The target is an integral membrane protein from a fungus in the Eurotiomycetidae. The site is a long, mostly helical surface that mixes nonpolar side chains with a few charged ones.

Target sequence: MASEHMAPRTLMRIAPLVTSTCSLWYSFDQDFLMGVFLHPDRLDQRDKLLPSSSRSFFSSGFVRVVGLLGLTLLSGGYNAFVDKPSRESLYWYTTGTLLAASHLIFVPFAAPNVQTIIEDRSQGVPTTGLDSWLFVHRVRTWAVDLAAWTCFVIGTCCPVIPTAC

The starting binder, an 87-residue minibinder with two helices: DKEKKELIKYFRELIRIKIKKYKKYEKVGKLLEDLDDSDDDNDDDVKEFLKAYKKAVKNVNKDFKKTFKLFFKIAIAIIKIVEELKK

The two are predicted to dock like this:
């Protein structure tokens, strides 16, 4: 029994949808991992443990965030500029790629909060940086990452469900 | 039929991955709560918590490749089902 192969073009059409889905999936994991320190029953220990824990979290997360964003931009850009789909899908791939790129706007707002948490700049109250970081993270997830993902859903679906466009 | 059963299987596996992660977050949270309930901060207990947190972070990273493959398989299965319905 021979396995079926998807056409390379079809695989490239779905690639930004898959990578942006993984980005959203990871964004929710980040929310849970850092959210453990904001639970009311853990207030007394969080200031002591947060800098060391966050170093582990942020150091391993950097590669994943940059990697997934890069794959989304490359695959989305390929569909927008190189092997273009129909006019309707092209709009959504282009818009989704631009929205994904706007993730970089949030870096200056998130980076100081990471430094506050890791370096304990608030004299033993690193939870101030954590609250600010989570706010920026949630705004970015819901305003940018979800919007880009929705664009890639619509763009991918146009050729399969033409009446949806 | 076959493609629909595979799709259900992929979604079940995604849910199992997420539930497994949640249980690890809960265990980390309980270790932090146990430290908070103690009047004495113990270096060994602090090191135990930090090991558990690093392990939870590692498990999130470990499941990335599996999660990526599952979402890709789901997208392919959906396309195949829709193409079959057009016939």
């Amino acid at each position: 029994m021979a396995s079926e192969h998807m056409a390379p073009r079809t695989l490239m059409r779905i690639a930004p949808l898959v990578t942006s889905t993984c980005s959203l999936w990871y964004s929710f994991d980040q929310d849970f991992l850092m959210g453990v320190f904001l639970h009311p029953d853990r207030l007394d220990q969080r200031d002591k443990l947060l800098p060391s824990s966050s170093r582990s979290f942020f150091s391993s997360g950097f590669v994943r965030v940059v990697g997934l964003l890069g794959l989304t931009l490359l695959s989305g850009g390929y569909n927008a500029f190189v092997d273009k789909p129909s006019r309707e899908s092209l709009y959504w791939y282009t818009t989704g790629t631009l929205l994904a790129a706007s993730h970089l706007i949030f870096v200056p707002f998130a980076a100081p909060n990471v430094q506050t948490i890791i370096e304990d700049r608030s004299q033993g109250v690193p939870t101030t940086g954590l609250d600010s970081w989570l706010f920026v993270h949630r705004v970015r997830t819901w305003a940018v990452d979800l919007a880009a993902w929705t664009c890639f859903v619509i763009g991918t679906c146009c050729p399969v469900i033409p009446t949806a466009c | 039929d076959k493609e629909k059963k595979e799709l259900i299987k992929y979604f079940r596996e995604l849910i199992r991955i997420k539930i497994k992660k949640y249980k690890k977050y809960e265990k980390v949270g309980k270790l932090l709560e146990d430290l908070d309930d103690s009047d004495d901060d113990n270096d060994d207990d602090v090191k135990e918590f930090l090991k558990a947190y690093k392990k939870a972070v590692k498990n999130v990273n470990k499941d990335f490749k599996k999660t990526f493959k599952l979402f890709f398989k789901i997208a392919i299965a959906i396309i195949k089902i829709v193409e079959e319905l057009k016939k």

Structures and outcomes here are all computational: a prediction, not an assay, decides each verdict. Each round applies swaps to the baseline, meaning the best binder so far.

Round 1 is Leu32Arg + Lys80Arg + Lys86Ala. The original residues respectively pack on target Phe37, pair with target Glu4 and hydrogen-bond to the target's Val160 backbone. The predicted effect on binding is null. Arg32 shifts to target Val36, Arg80 finds the target's Ala2 backbone, and binder Glu83 picks up target Val160, so new contacts may offset the losses.

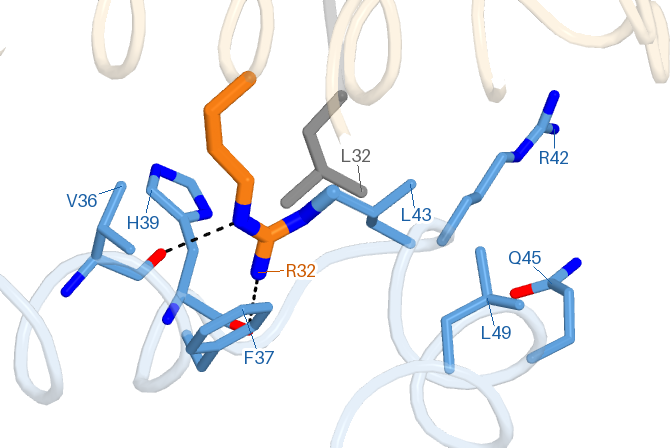
Leu32Arg near target Val36 and Phe37, with the old side chain gray, the new one orange and target residues blue. These views use one predicted model apiece and draw its polar contacts as dashes; the discussion ignores those that don't recur across predictions.

Round 2 tries Leu50Phe + Ile79Thr, at positions that only graze target Leu49, Ser52 and Ser53, and target Ile14, respectively. Predicted binding is reduced. Phe50 settles against target Leu49 and Ser52, but binder Val46 loses Leu49, perhaps crowded out by the ring. Thr79 stays peripheral.

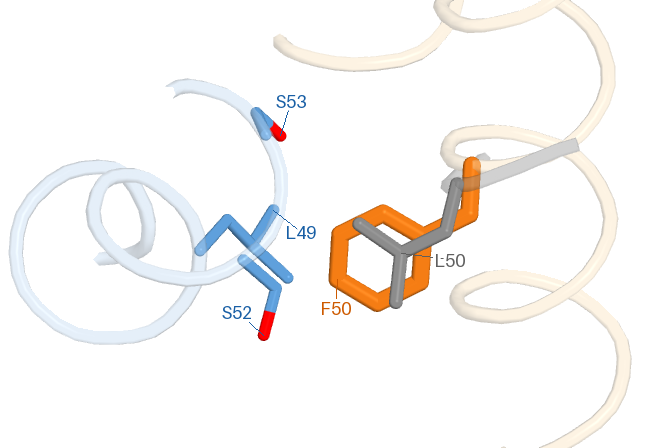
Leu50Phe beside target Leu49, Ser52 and Ser53.

Round 3 is Phe71Pro + Lys80Ala. Phe71 lies against target Thr21 and Trp25, and Lys80 pairs with target Glu4. The complex is predicted to be far less stable, and no reliable binding mode emerges. I suspect the proline, which removes a packing ring and disrupts helical hydrogen bonding, but it is not tested alone.

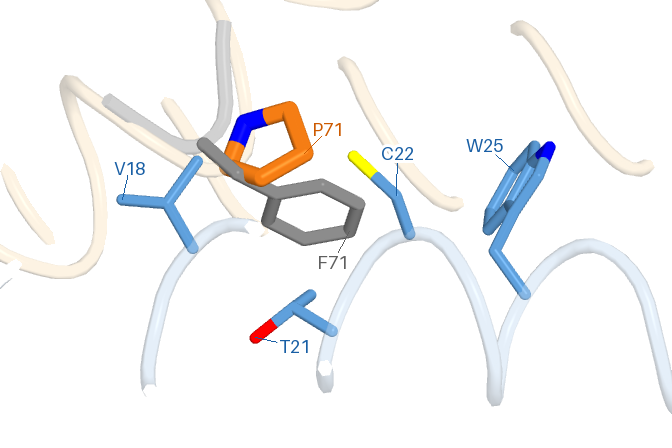
Phe71Pro near target Thr21 and Trp25.

Round 4 combines Asp36Lys + Asp41Gln + Thr67Phe. Binder Asp36 touches target Arg42, binder Asp41 bonds to target Gln45 and Lys48, and Thr67 meets target Trp25. Modelled binding is worse than the baseline's. Lys36 reaches the target's own Asp41 and Phe67 keeps Trp25, but Gln41 gives up the salt bridge. Removing two acids near the target's Arg42 and Lys48 is a plausible cost.

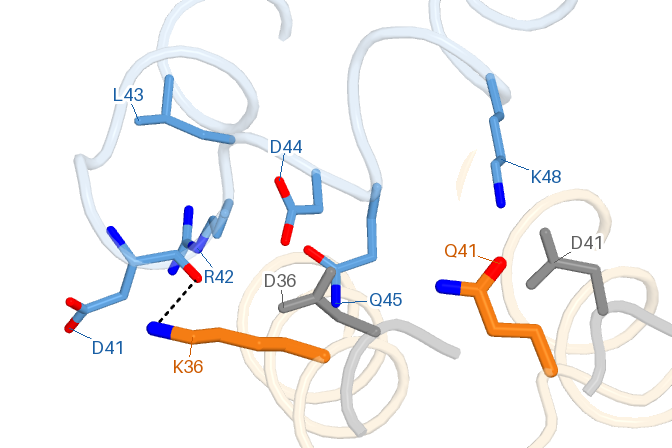
Asp36Lys + Asp41Gln around target Asp41, Arg42, Gln45 and Lys48.

Round 5 is Val46Glu + Val82Leu, where the valines contact target Leu49 and Val160, respectively. The computed verdict is improved binding, and this becomes the baseline. Glu46 keeps Leu49 and adds a salt bridge to target Lys48, while Leu82 moves onto target Ile161. Glutamate likely suits the spot because its stem can pack while its tip pairs with the lysine, though either swap could be responsible.

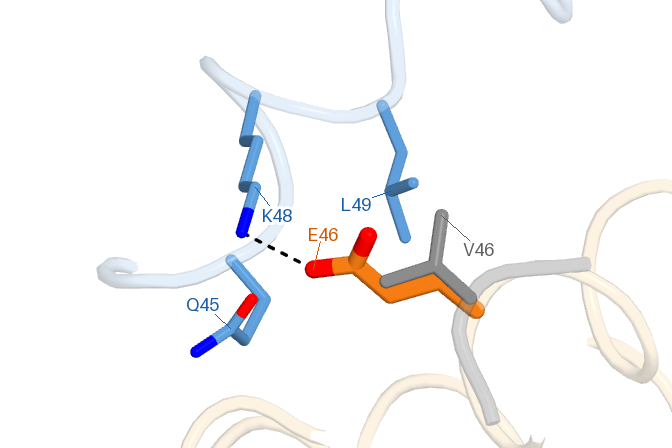
Val46Glu beside target Lys48 and Leu49.

Round 6 tests Tyr25Lys + Val57Thr. Tyr25 rests on target Phe32 and Leu33, and Val57 on target Phe57. The pair is predicted to be unfavorable. Lys25 touches target Phe32 and Val36, and Thr57 keeps its partner, but both put polar groups against greasy surface, probably at a cost in shedding water.

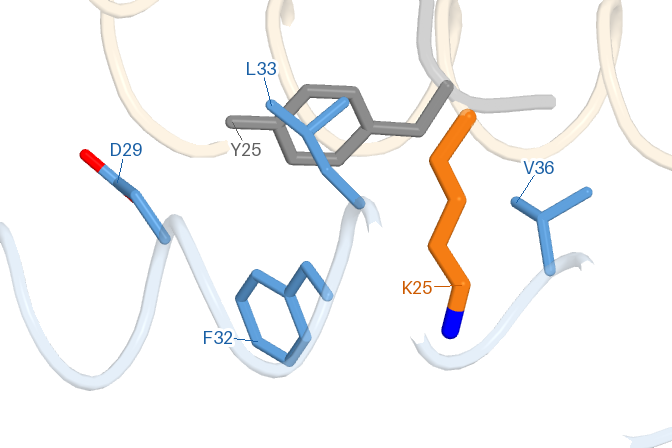
Tyr25Lys among target Phe32, Leu33 and Val36.

Round 7 is Lys18Gly + Phe71Tyr. Lys18 engages target Trp25 and Asp29, while Phe71 covers target Thr21 and Trp25. The expected effect on binding is negligible. Gly18 makes no lasting contact, and Tyr71 sits on target Val18, Thr21 and Cys22. A new salt bridge from binder Asp36 to target Arg46 may help make up for the lysine.

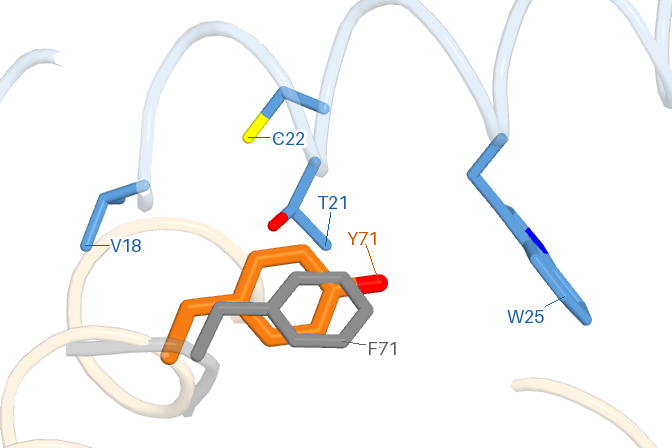
Phe71Tyr with target Val18, Thr21, Cys22 and Trp25.

Round 8 brings Asp36Ser + Tyr53Phe. Asp36 now touches target Gln45, and Tyr53 packs against target Leu33, Phe37 and Ser53, hydrogen-bonding to the Leu33 backbone. Predicted binding is enhanced, so both swaps carry forward. Ser36 contacts target Arg42. Phe53 loses the hydrogen bond but keeps the packing and adds target Phe57, suggesting that this hydrophobic patch suits a plain ring.

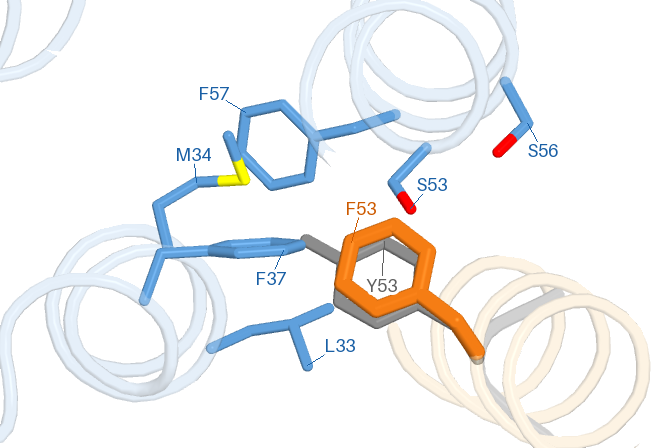
Tyr53Phe among target Leu33, Phe37, Ser53 and Phe57.

Round 9 is Thr67Val + Phe72Leu. Thr67 touches target Trp25, and Phe72 spans target Leu11, Ile14, Ala15 and Val18. The modelled complex is about as stable as before. Val67 retains Trp25 and Leu72 retains Ile14 and Val18, which is apparently enough.

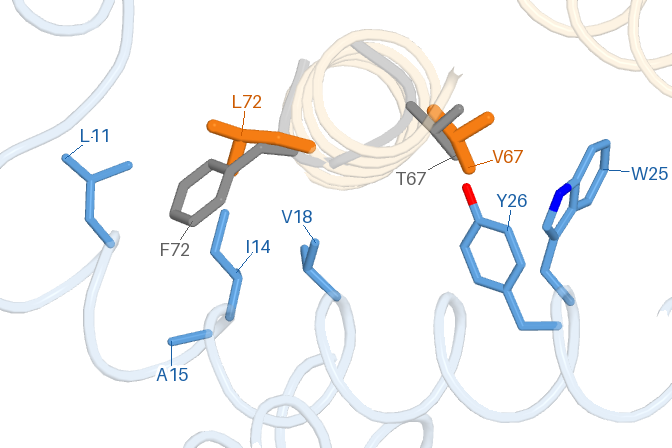
Thr67Val + Phe72Leu with target Ile14, Val18 and Trp25.

Round 10 tries Leu50Asn + Phe68Lys. Leu50 leans on target Leu49, and Phe68 on target Val18, Thr19 and Cys22. Computed binding is on par with the baseline's. Asn50 disengages and Lys68 keeps only Cys22. The contacts don't readily explain why this costs so little.

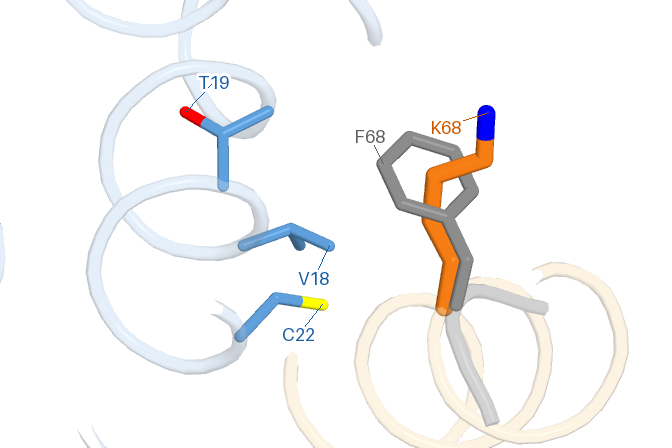
Phe68Lys near target Val18, Thr19 and Cys22.

Round 11 is Tyr25Ile + Phe64Leu + Phe68Leu. Tyr25 contacts target Asp29, Phe32 and Leu33; Phe64 contacts target Tyr26 and Leu68; and Phe68 contacts target Val18, Thr19 and Cys22. The prediction is improved binding, giving a new baseline. Ile25 keeps Phe32 and Leu33, binder Leu68 keeps its predecessor's partners, and Leu64 adds target Cys22 and Arg64. Smaller hydrophobes may let the helices fit together more snugly, though no single swap can take the credit.

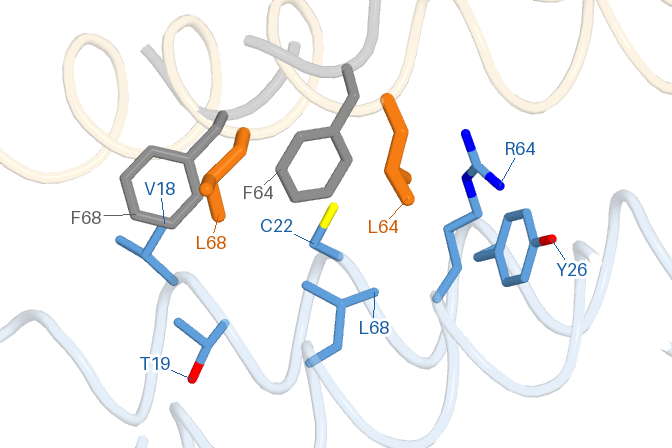
Phe64Leu + Phe68Leu facing target Val18, Cys22, Tyr26 and Leu68.

Round 12 combines Lys5Glu + Leu35Ile + Ile76Thr. Lys5 is off the interface, Leu35 packs and backbone-bonds with target Gln45, and Ile76 touches target Met6, Leu11 and Ile14. In the prediction, these swaps seem inconsequential. Glu5 stays clear, Ile35 keeps only the packing, and Thr76 keeps only Met6. Binder Phe72 regains target Leu11, possibly compensating.

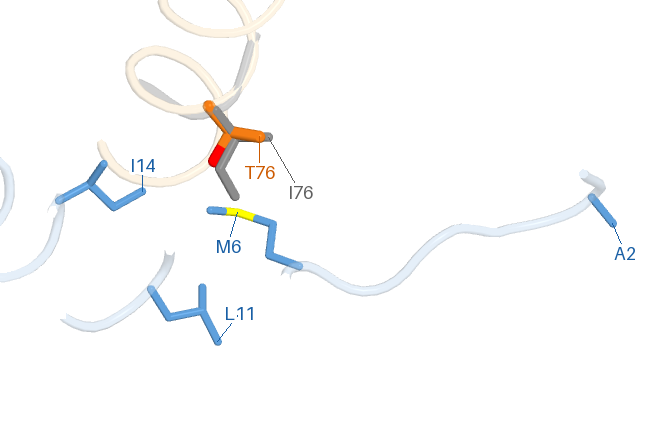
Ile76Thr near target Met6, Leu11 and Ile14.

Round 13 is Lys30Asn + Phe49Ser + Lys80Tyr. The lysines merely brush target Arg42 and Met6, respectively, while Phe49 packs against target Phe37 and Leu49. The predicted effect is unfavorable. Asn30 and Tyr80 make little or no contact, and Ser49 only skims Leu49. Losing the ring from that hydrophobic cluster is the likeliest cause.

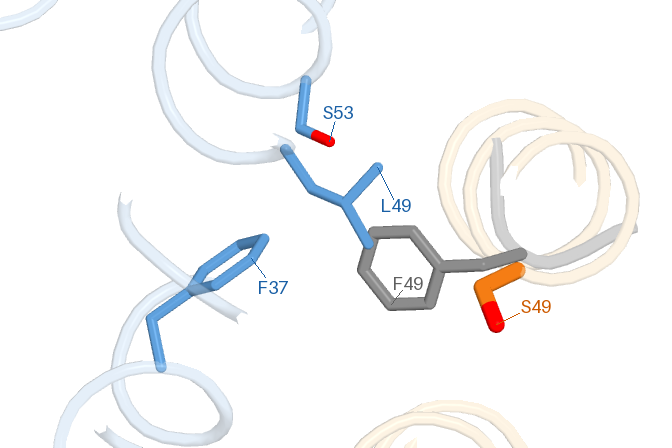
Phe49Ser beside target Phe37 and Leu49.

Round 14 tests Tyr22Met + Gly29Lys. Tyr22 hydrogen-bonds to target Asp29 and the Phe28 backbone and touches target Phe32, while Gly29's backbone bonds to target Arg42. Predicted binding is maintained. Met22 holds only Phe32, and Lys29 grazes target Val36. New contacts, including one from Ser36's backbone to target Arg42, may cover the losses.

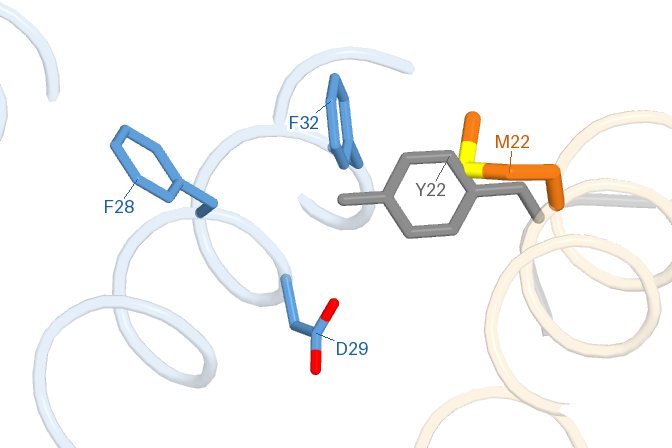
Tyr22Met with target Phe28, Asp29 and Phe32.

Round 15 is Glu46Leu + Lys54Trp + Leu68Glu. Glu46 engages target Lys48 and Leu49, Lys54 skims target Ser56, and binder Leu68 covers target Val18, Thr19 and Cys22. The complex is expected to be less stable. Leu46 forfeits the salt bridge, Trp54 gains nothing, and Glu68 keeps only Cys22. Since lysine at 68 is tolerated with that same lone contact, I lean toward blaming the lost salt bridge, although the acid may also fit poorly.

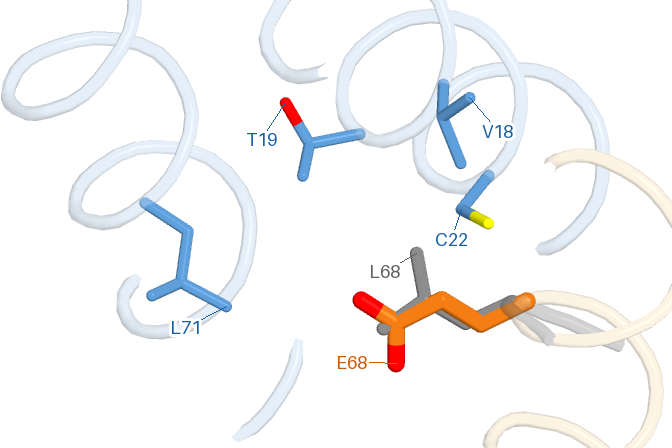
Leu68Glu near target Val18, Thr19 and Cys22.

Round 16 tries Gly29Lys + Leu68Phe + Phe72Ala. Gly29 bonds to target Arg42, binder Leu68 covers target Val18, Thr19 and Cys22, and Phe72 covers target Ile14, Ala15 and Val18. Modelled binding matches the baseline's. Lys29 reaches target Val36 and His39, Phe68 keeps the same partners, and Ala72 holds only Val18. Bulk at 72 looks optional, at least in this combination.

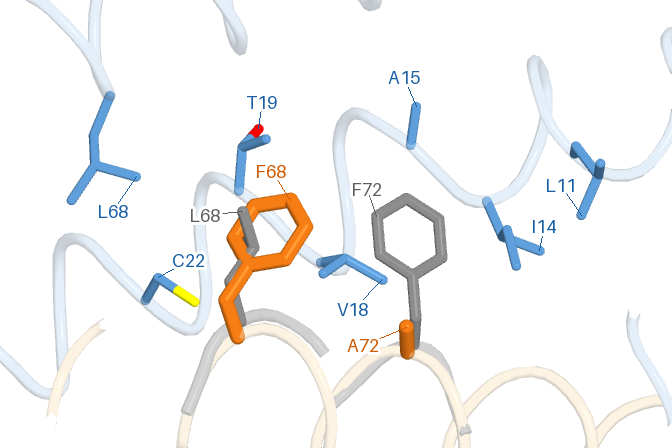
Leu68Phe + Phe72Ala with target Ile14, Ala15, Val18 and Cys22.

Round 17 is Leu68Tyr + Phe72Met, at two positions that together cover the target from Ile14 to Cys22. The computed verdict is unchanged binding. Tyr68 contacts target Val18 and Cys22, and Met72 contacts target Ile14 and Val18, so this stretch appears to accept varied shapes.

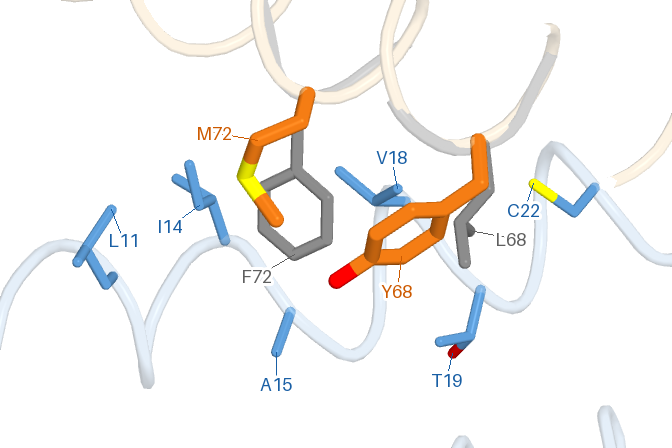
Leu68Tyr + Phe72Met with target Ile14, Val18 and Cys22.

The best design is the round 11 baseline, carrying Tyr25Ile + Asp36Ser + Val46Glu + Tyr53Phe + Phe64Leu + Phe68Leu + Val82Leu. It has a confidently modelled interface and is predicted to bind far better than the start.

Its sequence: DKEKKELIKYFRELIRIKIKKYKKIEKVGKLLEDLSDSDDDNDDDEKEFLKAFKKAVKNVNKDLKKTLKLFFKIAIAIIKILEELKK

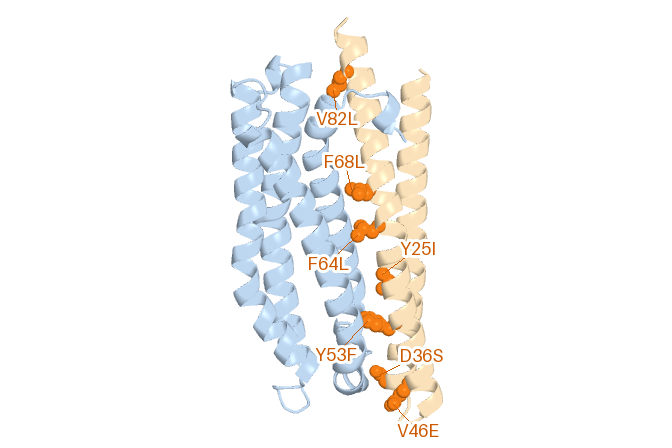
The whole final complex, with the target pale blue, the binder pale orange and changed side chains as orange spheres.

So what does this target want? Bearing in mind that every round changes several residues, the predictions favor nonpolar cover for the target's Phe32, Leu33, Phe37, Leu49 and Phe57, supplied by binder Ile25, Phe49, Phe53 and Val57. They favor acids at binder positions 41 and 46, facing target Lys48. Around target Cys22, Trp25 and Tyr26, they favor leucine at binder position 64 and an aromatic ring at 71, while binder positions 68, 72 and 76 are more forgiving. They argue against proline in the contact helix, polar side chains at binder positions 25, 49 and 57, and removing the acids that pair with target Lys48.